# Fitting a Minibinder to a Blue Light Sensor Protein

A protein surface that mixes greasy and charged side chains poses a double problem. A binder must shield the nonpolar groups from water while leaving the charged ones solvated or suitably paired. The helical site considered here, on a blue light sensor protein from a *Novosphingobium* bacterium, is such a surface.

Target sequence: MAMAITAWLYASRSLLPPETAGAEIDHLVALSHERNARLDVTGALLYTGNRFAQYIEGPHASVDALRASIRRDPRHDDLTTIEMGVSQRRLFASWSLAFGRRSQYFEGLIEQALTDFLGGCPDGHRPLMRLLKECTS

Starting binder sequence: MSLMRFLRFLYREAQIAARTYPTRESRIAAVESFRDHFEVVARDRDKWDGDVPEDPDDVLALIAELRRRFAALLAEVRQ

This is the structural model for those sequences.
Amino acid sequence: MAMAITAWLYASRSLLPPETAGAEIDHLVALSHERNARLDVTGALLYTGNRFAQYIEGPHASVDALRASIRRDPRHDDLTTIEMGVSQRRLFASWSLAFGRRSQYFEGLIEQALTDFLGGCPDGHRPLMRLLKECTS
Amino acid sequence: MSLMRFLRFLYREAQIAARTYPTRESRIAAVESFRDHFEVVARDRDKWDGDVPEDPDDVLALIAELRRRFAALLAEVRQ
């Protein structure tokens, strides 16, 4: 019996100070690896300097708890849910940071996904999802 | 992800949009957006510090080739 997978894609505005962002991201990633493994959550986080984007997938209770925690996290604001739903299978084998530095070049894809989502385009998030997959493979 | 891999990714996304977006206007807009993004990355390539160093001559050759391909793709979607 396959368990249903809850999935959530969001983007947000980073509030990390530029001078400490590298160390903050390293620490966040280390904690997230451990926590997400315990919760059976897979996916990818992207940090561009100005924005976060993340796709997570896993058991409903796990994803719901992470979503509540992420929404309360003071390291970002202006969180927008781009995609949320249920799937029969995972897209990612583990959880990881998609790209470490100079990720600002990926900002255009996050902005495109946000713009297309707000404009009602149903497939505007797909380039961002393909980027996350490419960066974690 | 390497710089060359990301540059190829942008062109690949433009190709997908050109084949799958429902209107001529949306196909043109998407290909233009990916081309514009490609050009920003290409111009600022000196600041790329990904995990995989790449030969500058190979990067320049790829940029020139993809620039030609973006131009051809734009001409195609604008017909």

All structures and changes in binding below come from computation, not measurement. Each mutant is compared with the parent sequence, the best design up to that point. Substitutions are always in the 79-residue binder, and residues numbered 99 or higher belong to the target.

## Helix 1 and its neighbours

Following Arg5Tyr + Ile16Val, the complex with the target is predicted to be less stable. Arg5, in helix 1, forms a salt bridge with target Glu134 and hydrogen-bonds to its backbone. Tyrosine still hydrogen-bonds to Glu134 and packs against it, but supplies no charge, and the bridge from Arg12 also disappears. Meanwhile, the shorter Val16 scarcely reaches target Arg130. These losses may outweigh new contacts by Tyr21 and Trp48.

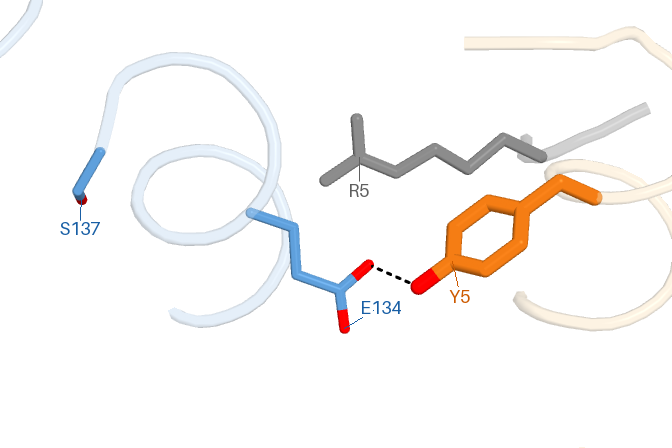
Arg5Tyr beside Glu134 and Ser137, with the old side chain gray, the new one orange and target residues blue. Throughout, dashed lines are the polar contacts of just the one model drawn; the text counts only contacts that most of the models share.

Per the model, Arg12Lys + Asp44Ser probably lowers affinity for the target. In helix 2, Ser44 keeps the backbone hydrogen bond to target Tyr105 and adds further contact with it. Lys12, however, loses the salt bridge to Glu134 despite retaining a positive charge. Arginine's longer reach and broad guanidinium group may matter here.

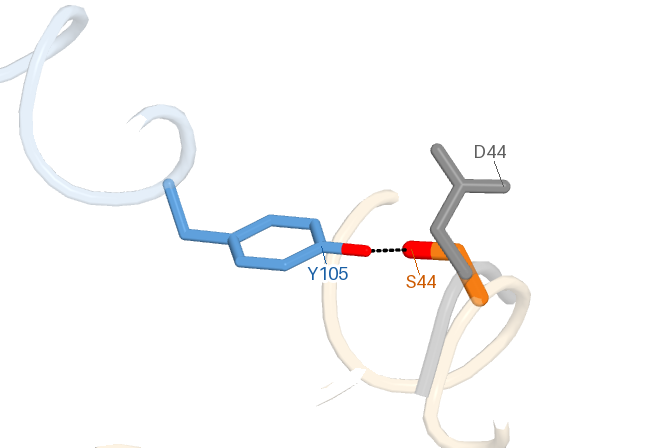
Asp44Ser beside target Tyr105.

With Glu13His + Phe34Tyr, the binder is expected to bind much more weakly. In the parent, Glu13 of helix 1 pairs with target Arg130, and both it and Phe34 of helix 2 rest against Pro127. Histidine removes the negative charge, while tyrosine brings a hydroxyl to a nonpolar contact. The mutant has no reliable modelled position on the target, so these explanations are inferred from the parent alone.

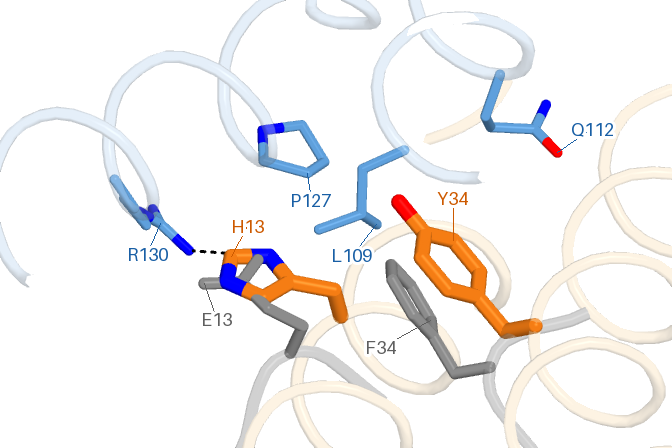
Glu13His and Phe34Tyr with target Leu109, Gln112, Pro127 and Arg130.

Carrying Phe9Tyr + Glu13Ser, the binder is predicted to bind far worse than the parent sequence. Phe9 lies among target Leu109, Arg130, Leu131 and Glu134, where an added hydroxyl could be costly to bury. Serine cannot reproduce the Glu13 salt bridge. No dependable complex emerges to separate these effects.

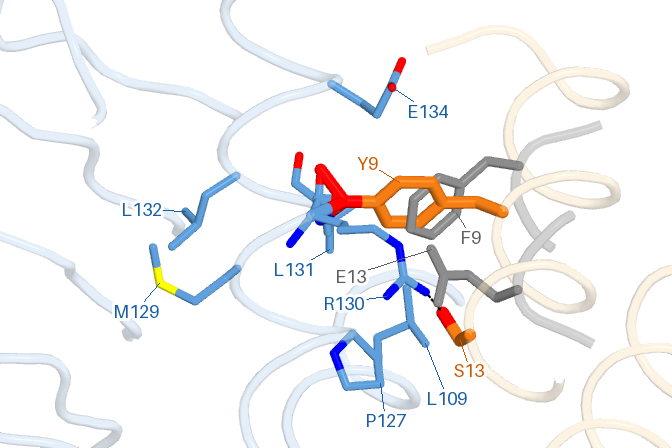
Phe9Tyr and Glu13Ser near target Leu109, Pro127, Arg130, Leu131 and Glu134.

It would seem that Phe9Trp + Tyr21Ile + Trp48Leu leaves predicted affinity much lower. Tryptophan may crowd the space occupied by Phe9, while leucine offers less surface than loop residue Trp48 for covering target Tyr105 and Phe106. Tyr21 only grazes Pro127 in the parent. The mutant's placement is uncertain.

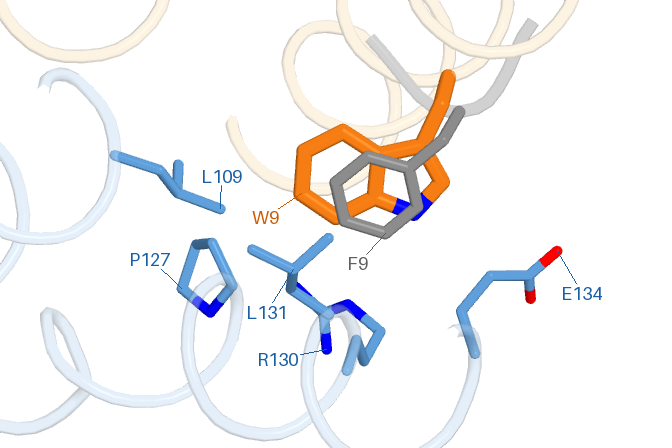
Phe9Trp among target Leu109, Pro127, Arg130, Leu131 and Glu134.

## The loops and the central helical face

Following Tyr21Arg + Glu54Asp, the modelled complex is more stable. In the loop after helix 1, arginine replaces a glancing contact with a salt bridge to target Asp116 and packing against Cys121. Phe34 also gains contact with Gln112. Loop position 54 makes no lasting contact in either form, so Arg21 is the likelier contributor. Both substitutions enter the parent sequence.

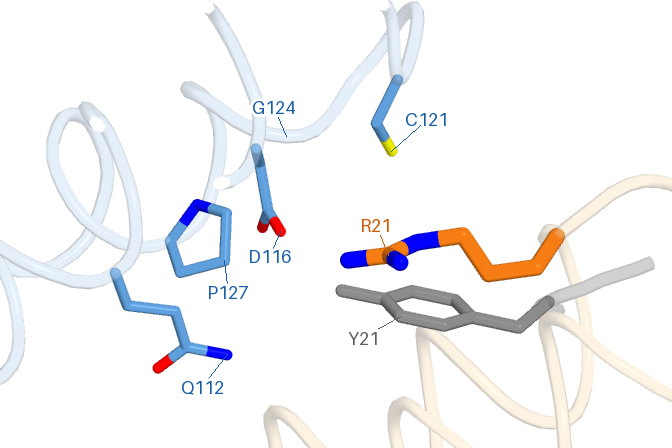
Tyr21Arg with target Gln112, Asp116, Cys121, Gly124 and Pro127.

The model suggests that Phe9Leu + Glu13Asp + Ala64Glu sharply lowers affinity. Leucine preserves greasiness but gives up the ring, and aspartate preserves charge but is a methylene shorter, perhaps too short for Arg130. Ala64, in helix 3, has no stable target contact to lose. Without a credible bound structure, the cause remains open.

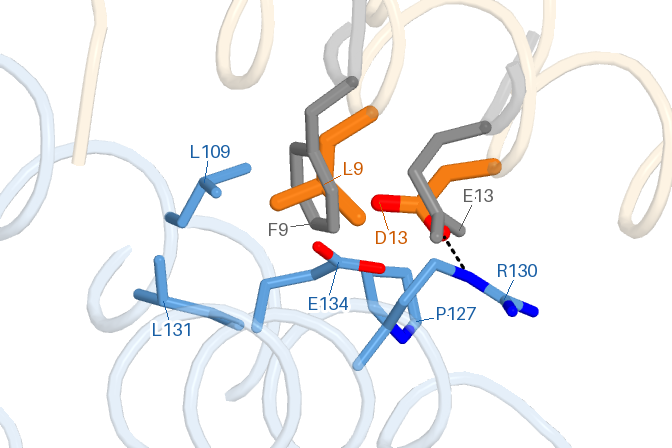
Phe9Leu and Glu13Asp near target Leu109, Pro127, Arg130 and Leu131.

After Arg5Asp + Glu13Gln + His37Tyr, predicted binding is much weaker. Asp5 would face the like-charged Glu134, and Gln13 has glutamate's shape without its charge. Tyrosine may also be too bulky where His37, in helix 2, lies against target Gly108 and Leu109 and bonds to the Tyr105 backbone. The mutant cannot be placed with confidence.

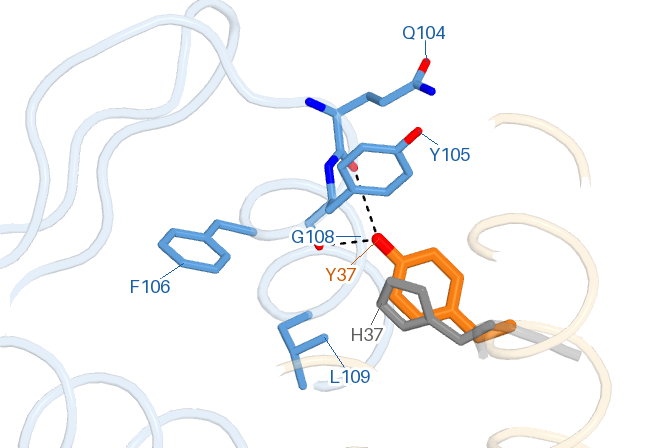
His37Tyr near target Tyr105, Gly108 and Leu109.

Carrying Phe6Ile + Asp44Asn, the binder is computed to bind far worse than the parent. Phe6, in helix 1, spans target Tyr105, Phe106, Leu109 and Leu131, whereas isoleucine reaches only Phe106. Met1, Phe9 and Phe34 also lose packing, although Lys47 gains a backbone hydrogen bond to Arg102. Since Asn44 preserves the Tyr105 contacts, an underfilled hydrophobic patch is the more plausible cause.

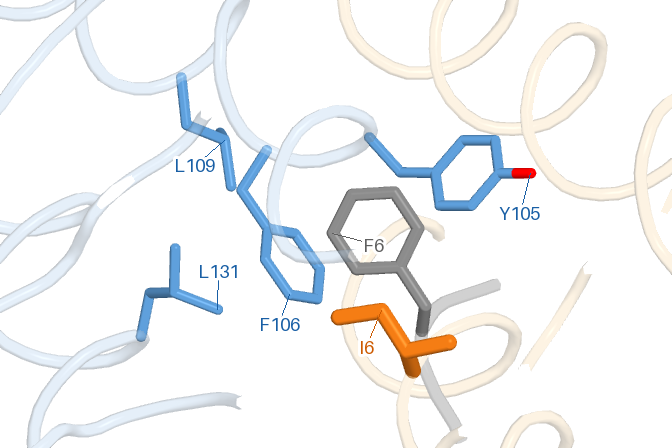
Phe6Ile against target Tyr105, Phe106, Leu109 and Leu131.

Glu13Tyr + Asp49Glu + Asp51His appears to leave predicted affinity far lower. Loop residues Asp49 and Asp51 make little or no contact in this parent. Suspicion therefore falls on position 13, where a bulky neutral ring replaces the partner of Arg130, although there is no trustworthy complex to confirm it.

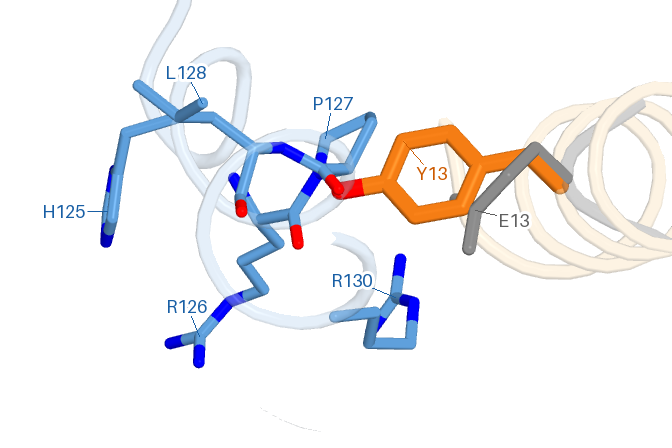
Glu13Tyr, overlaid on the parent's pose, near target Arg126, Pro127 and Arg130.

Following Glu13Phe + Val41Lys + Asp44Ala, the complex is expected to be much less stable. Phenylalanine cannot pair ionically with Arg130. In helix 2, lysine introduces charge where Val41 packs against Tyr105, and alanine trims another side chain touching that ring. Any of these could explain why no convincing arrangement is found.

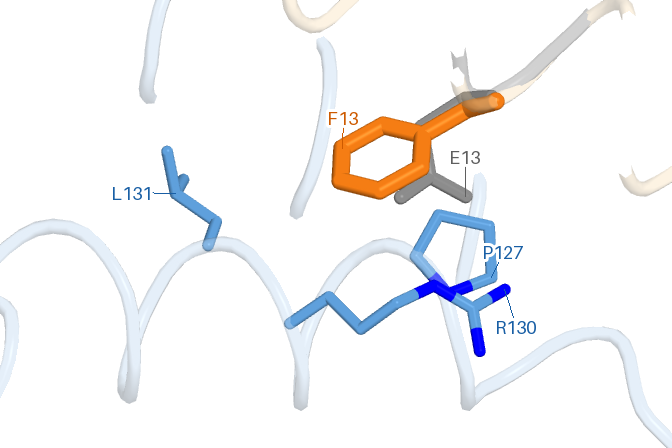
Glu13Phe, overlaid on the parent's pose, near target Pro127, Arg130 and Leu131.

According to the model, Arg5Asn + Glu13Gly probably causes a large drop in affinity. The substitutions remove charged partners of Glu134 and Arg130 together, and glycine's flexibility may also weaken helix 1. The binding geometry is left unresolved.

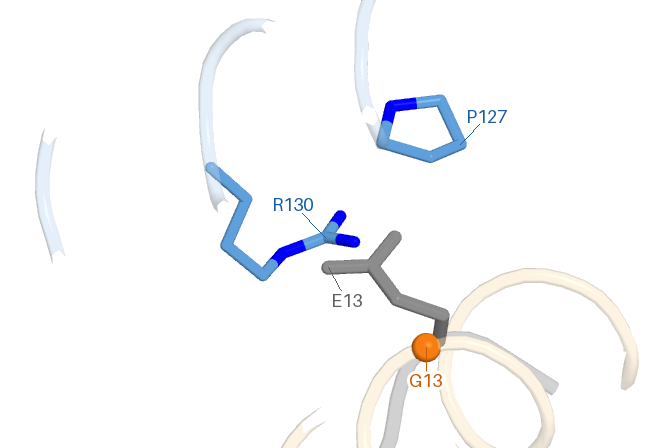
Glu13Gly beside target Pro127 and Arg130.

With Glu13Lys + Asp49Thr, the binder is predicted to bind much more weakly. Asp49 only brushes the target, whereas Lys13 would turn attraction to Arg130 into repulsion. Again no reliable complex forms in the model. This outcome accompanies every replacement of Glu13, which strongly implicates that position, although it never changes alone.

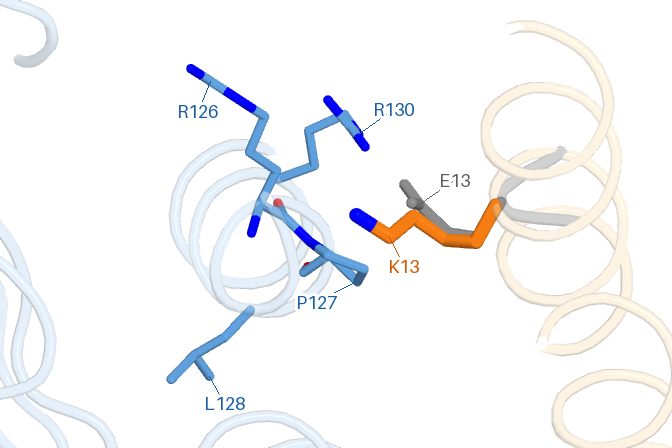
Glu13Lys, overlaid on the parent's pose, near target Arg126, Pro127 and Arg130.

## Helix 2 and the region around Tyr105

Carrying Val40Arg + Val41Leu + Asp44Glu, the binder is predicted to bind better than the parent sequence. Val40 makes no persistent contact, but the longer arginine hydrogen-bonds to target Gln104 and lies against Tyr105. Leu41 maintains packing on that ring, and Glu44 keeps the backbone hydrogen bond while losing its packing. Met1, Phe34 and His37 each give up some contact. The added reach at position 40 may more than compensate, and all three substitutions are carried forward.

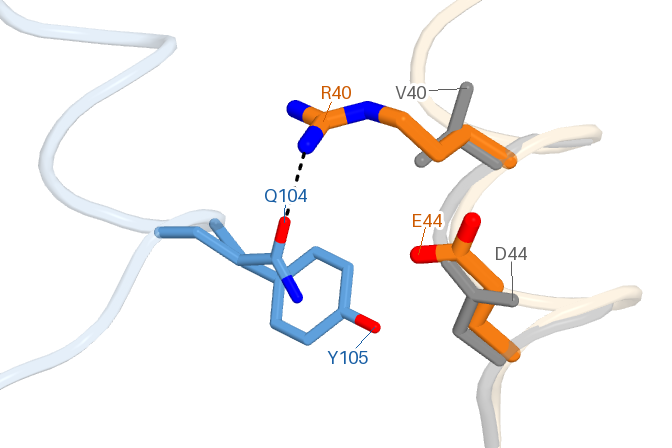
Asp44Glu and Val40Arg beside target Gln104 and Tyr105.

It would seem that Met1His + Asp49Tyr leaves modelled affinity much lower. At the N terminus, Met1 packs against target Phe106 and Glu134, while histidine contacts Cys135 instead. Asp49 now makes a backbone hydrogen bond to target Arg101, which tyrosine exchanges for packing on Arg101 and Arg102. Despite gains elsewhere, Phe6 loses Tyr105 and Phe9 loses Leu109, suggesting that changes at the rim loosen the centre.

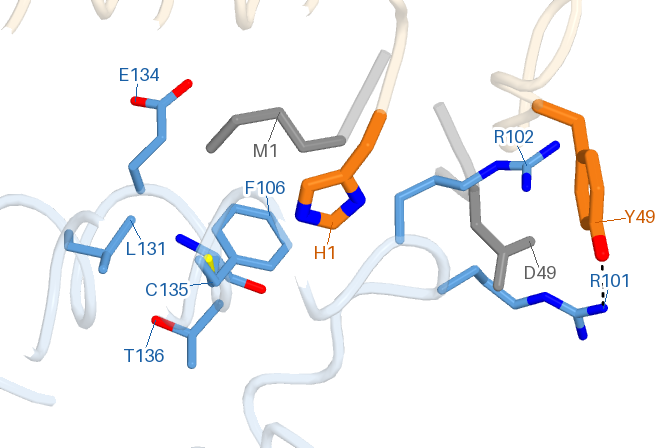
Met1His and Asp49Tyr with target Arg101, Arg102, Phe106, Glu134 and Cys135.

Following Asp49Glu + Asp51Met, the computed complex is far less stable. Glu49 keeps the charge but loses the backbone bond to Arg101. Met51 gains packing on target Phe99, while removing an acid near Arg101. Arg40 also loses its bond to Gln104, though Met1 regains Leu131. These modest shifts do not fully explain so large a decline.

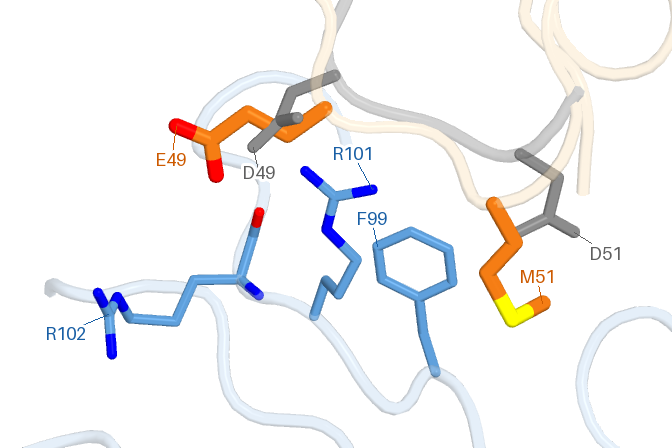
Asp49Glu and Asp51Met near target Phe99, Arg101 and Arg102.

Per the model, Phe6Leu + Lys47Val + Asp49Gln probably reduces affinity. Leu6 makes only slight contact with Phe106 and Leu109, and Phe9 loses Leu109 too. Val47, at the end of helix 2, gives up a marginal contact, and Gln49 no longer holds Arg101. As with isoleucine, an aliphatic residue at position 6 seems unable to cover what the ring covers.

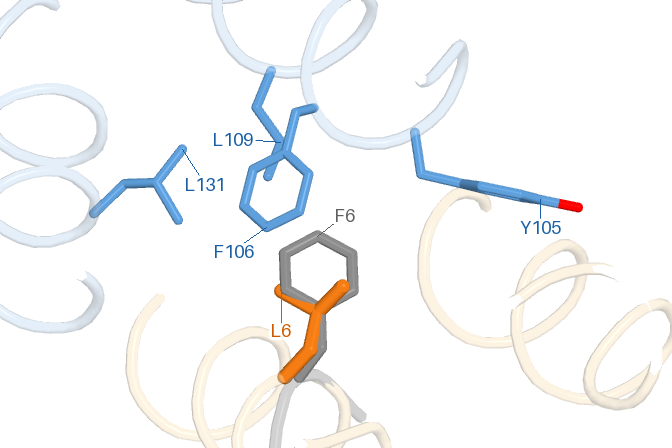
Phe6Leu against target Tyr105, Phe106, Leu109 and Leu131.

Following Ser33Gln + Arg40Glu, the binder is expected to bind more strongly. In helix 2, Gln33 trades serine's hydrogen bond to target Gln112 for packing, and His37 now hydrogen-bonds to Gln112. Glu40 keeps arginine's contacts with Gln104 and Tyr105, and Glu44 gains a bond to Gln104. Because opposite charges make the same contacts at position 40, length and hydrogen bonding appear to matter more there than sign. Both substitutions are retained.

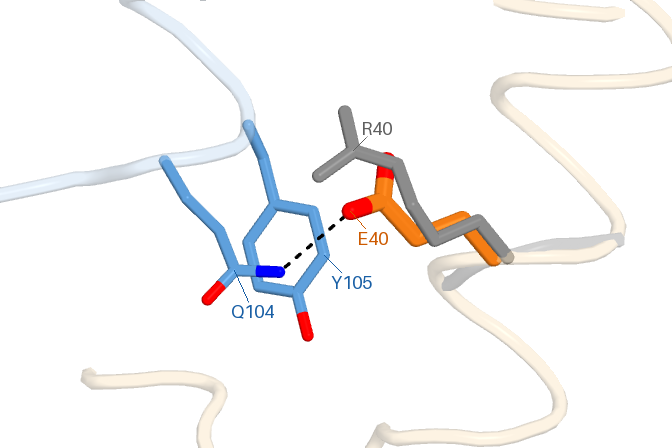
Arg40Glu beside target Gln104 and Tyr105.

## The assembled interface

This last mutant is the best design overall. It carries Tyr21Arg + Ser33Gln + Val40Glu + Val41Leu + Asp44Glu + Glu54Asp, and its predicted binding is far better than that of the starting design, with a confidently modelled interface.

Final binder sequence: MSLMRFLRFLYREAQIAARTRPTRESRIAAVEQFRDHFEELARERDKWDGDVPDDPDDVLALIAELRRRFAALLAEVRQ

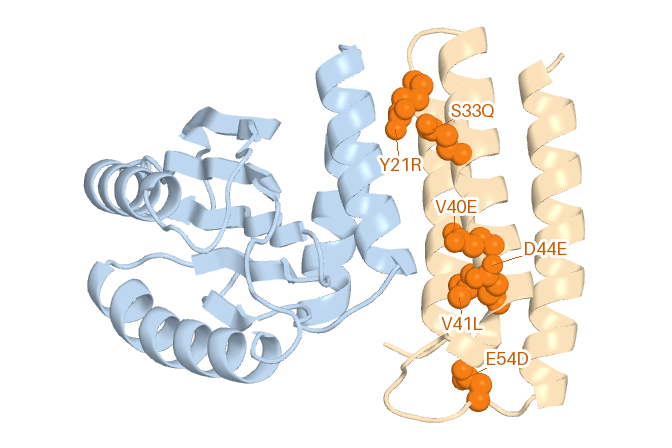
The final complex, with the target pale blue, the binder pale orange and side chains that differ from the start as orange spheres.

## What this target asks of a binder

Because the substitutions come in groups, individual preferences remain inferences. At the centre, the predictions favor phenylalanine at binder positions 6 and 9 over the target's Tyr105, Phe106, Leu109 and Leu131, flanked by Met1, Leu41 and Trp48.

Around this centre, they favor matched charges: Glu13 for target Arg130, Arg5 and Arg12 for Glu134, and Arg21 for Asp116. Asp49 and Asp51 both form salt bridges with Arg101 in the final model. Along helix 2, long polar side chains at positions 40 and 44 suit Gln104, while Gln33, Phe34 and His37 meet Gln112.

The predictions argue against replacing Glu13, shrinking Phe6, reshaping Phe9 or disturbing the acidic loop, even with seemingly conservative substitutions. They favor keeping these features and extending polar side chains from the rim toward target groups that are not yet engaged.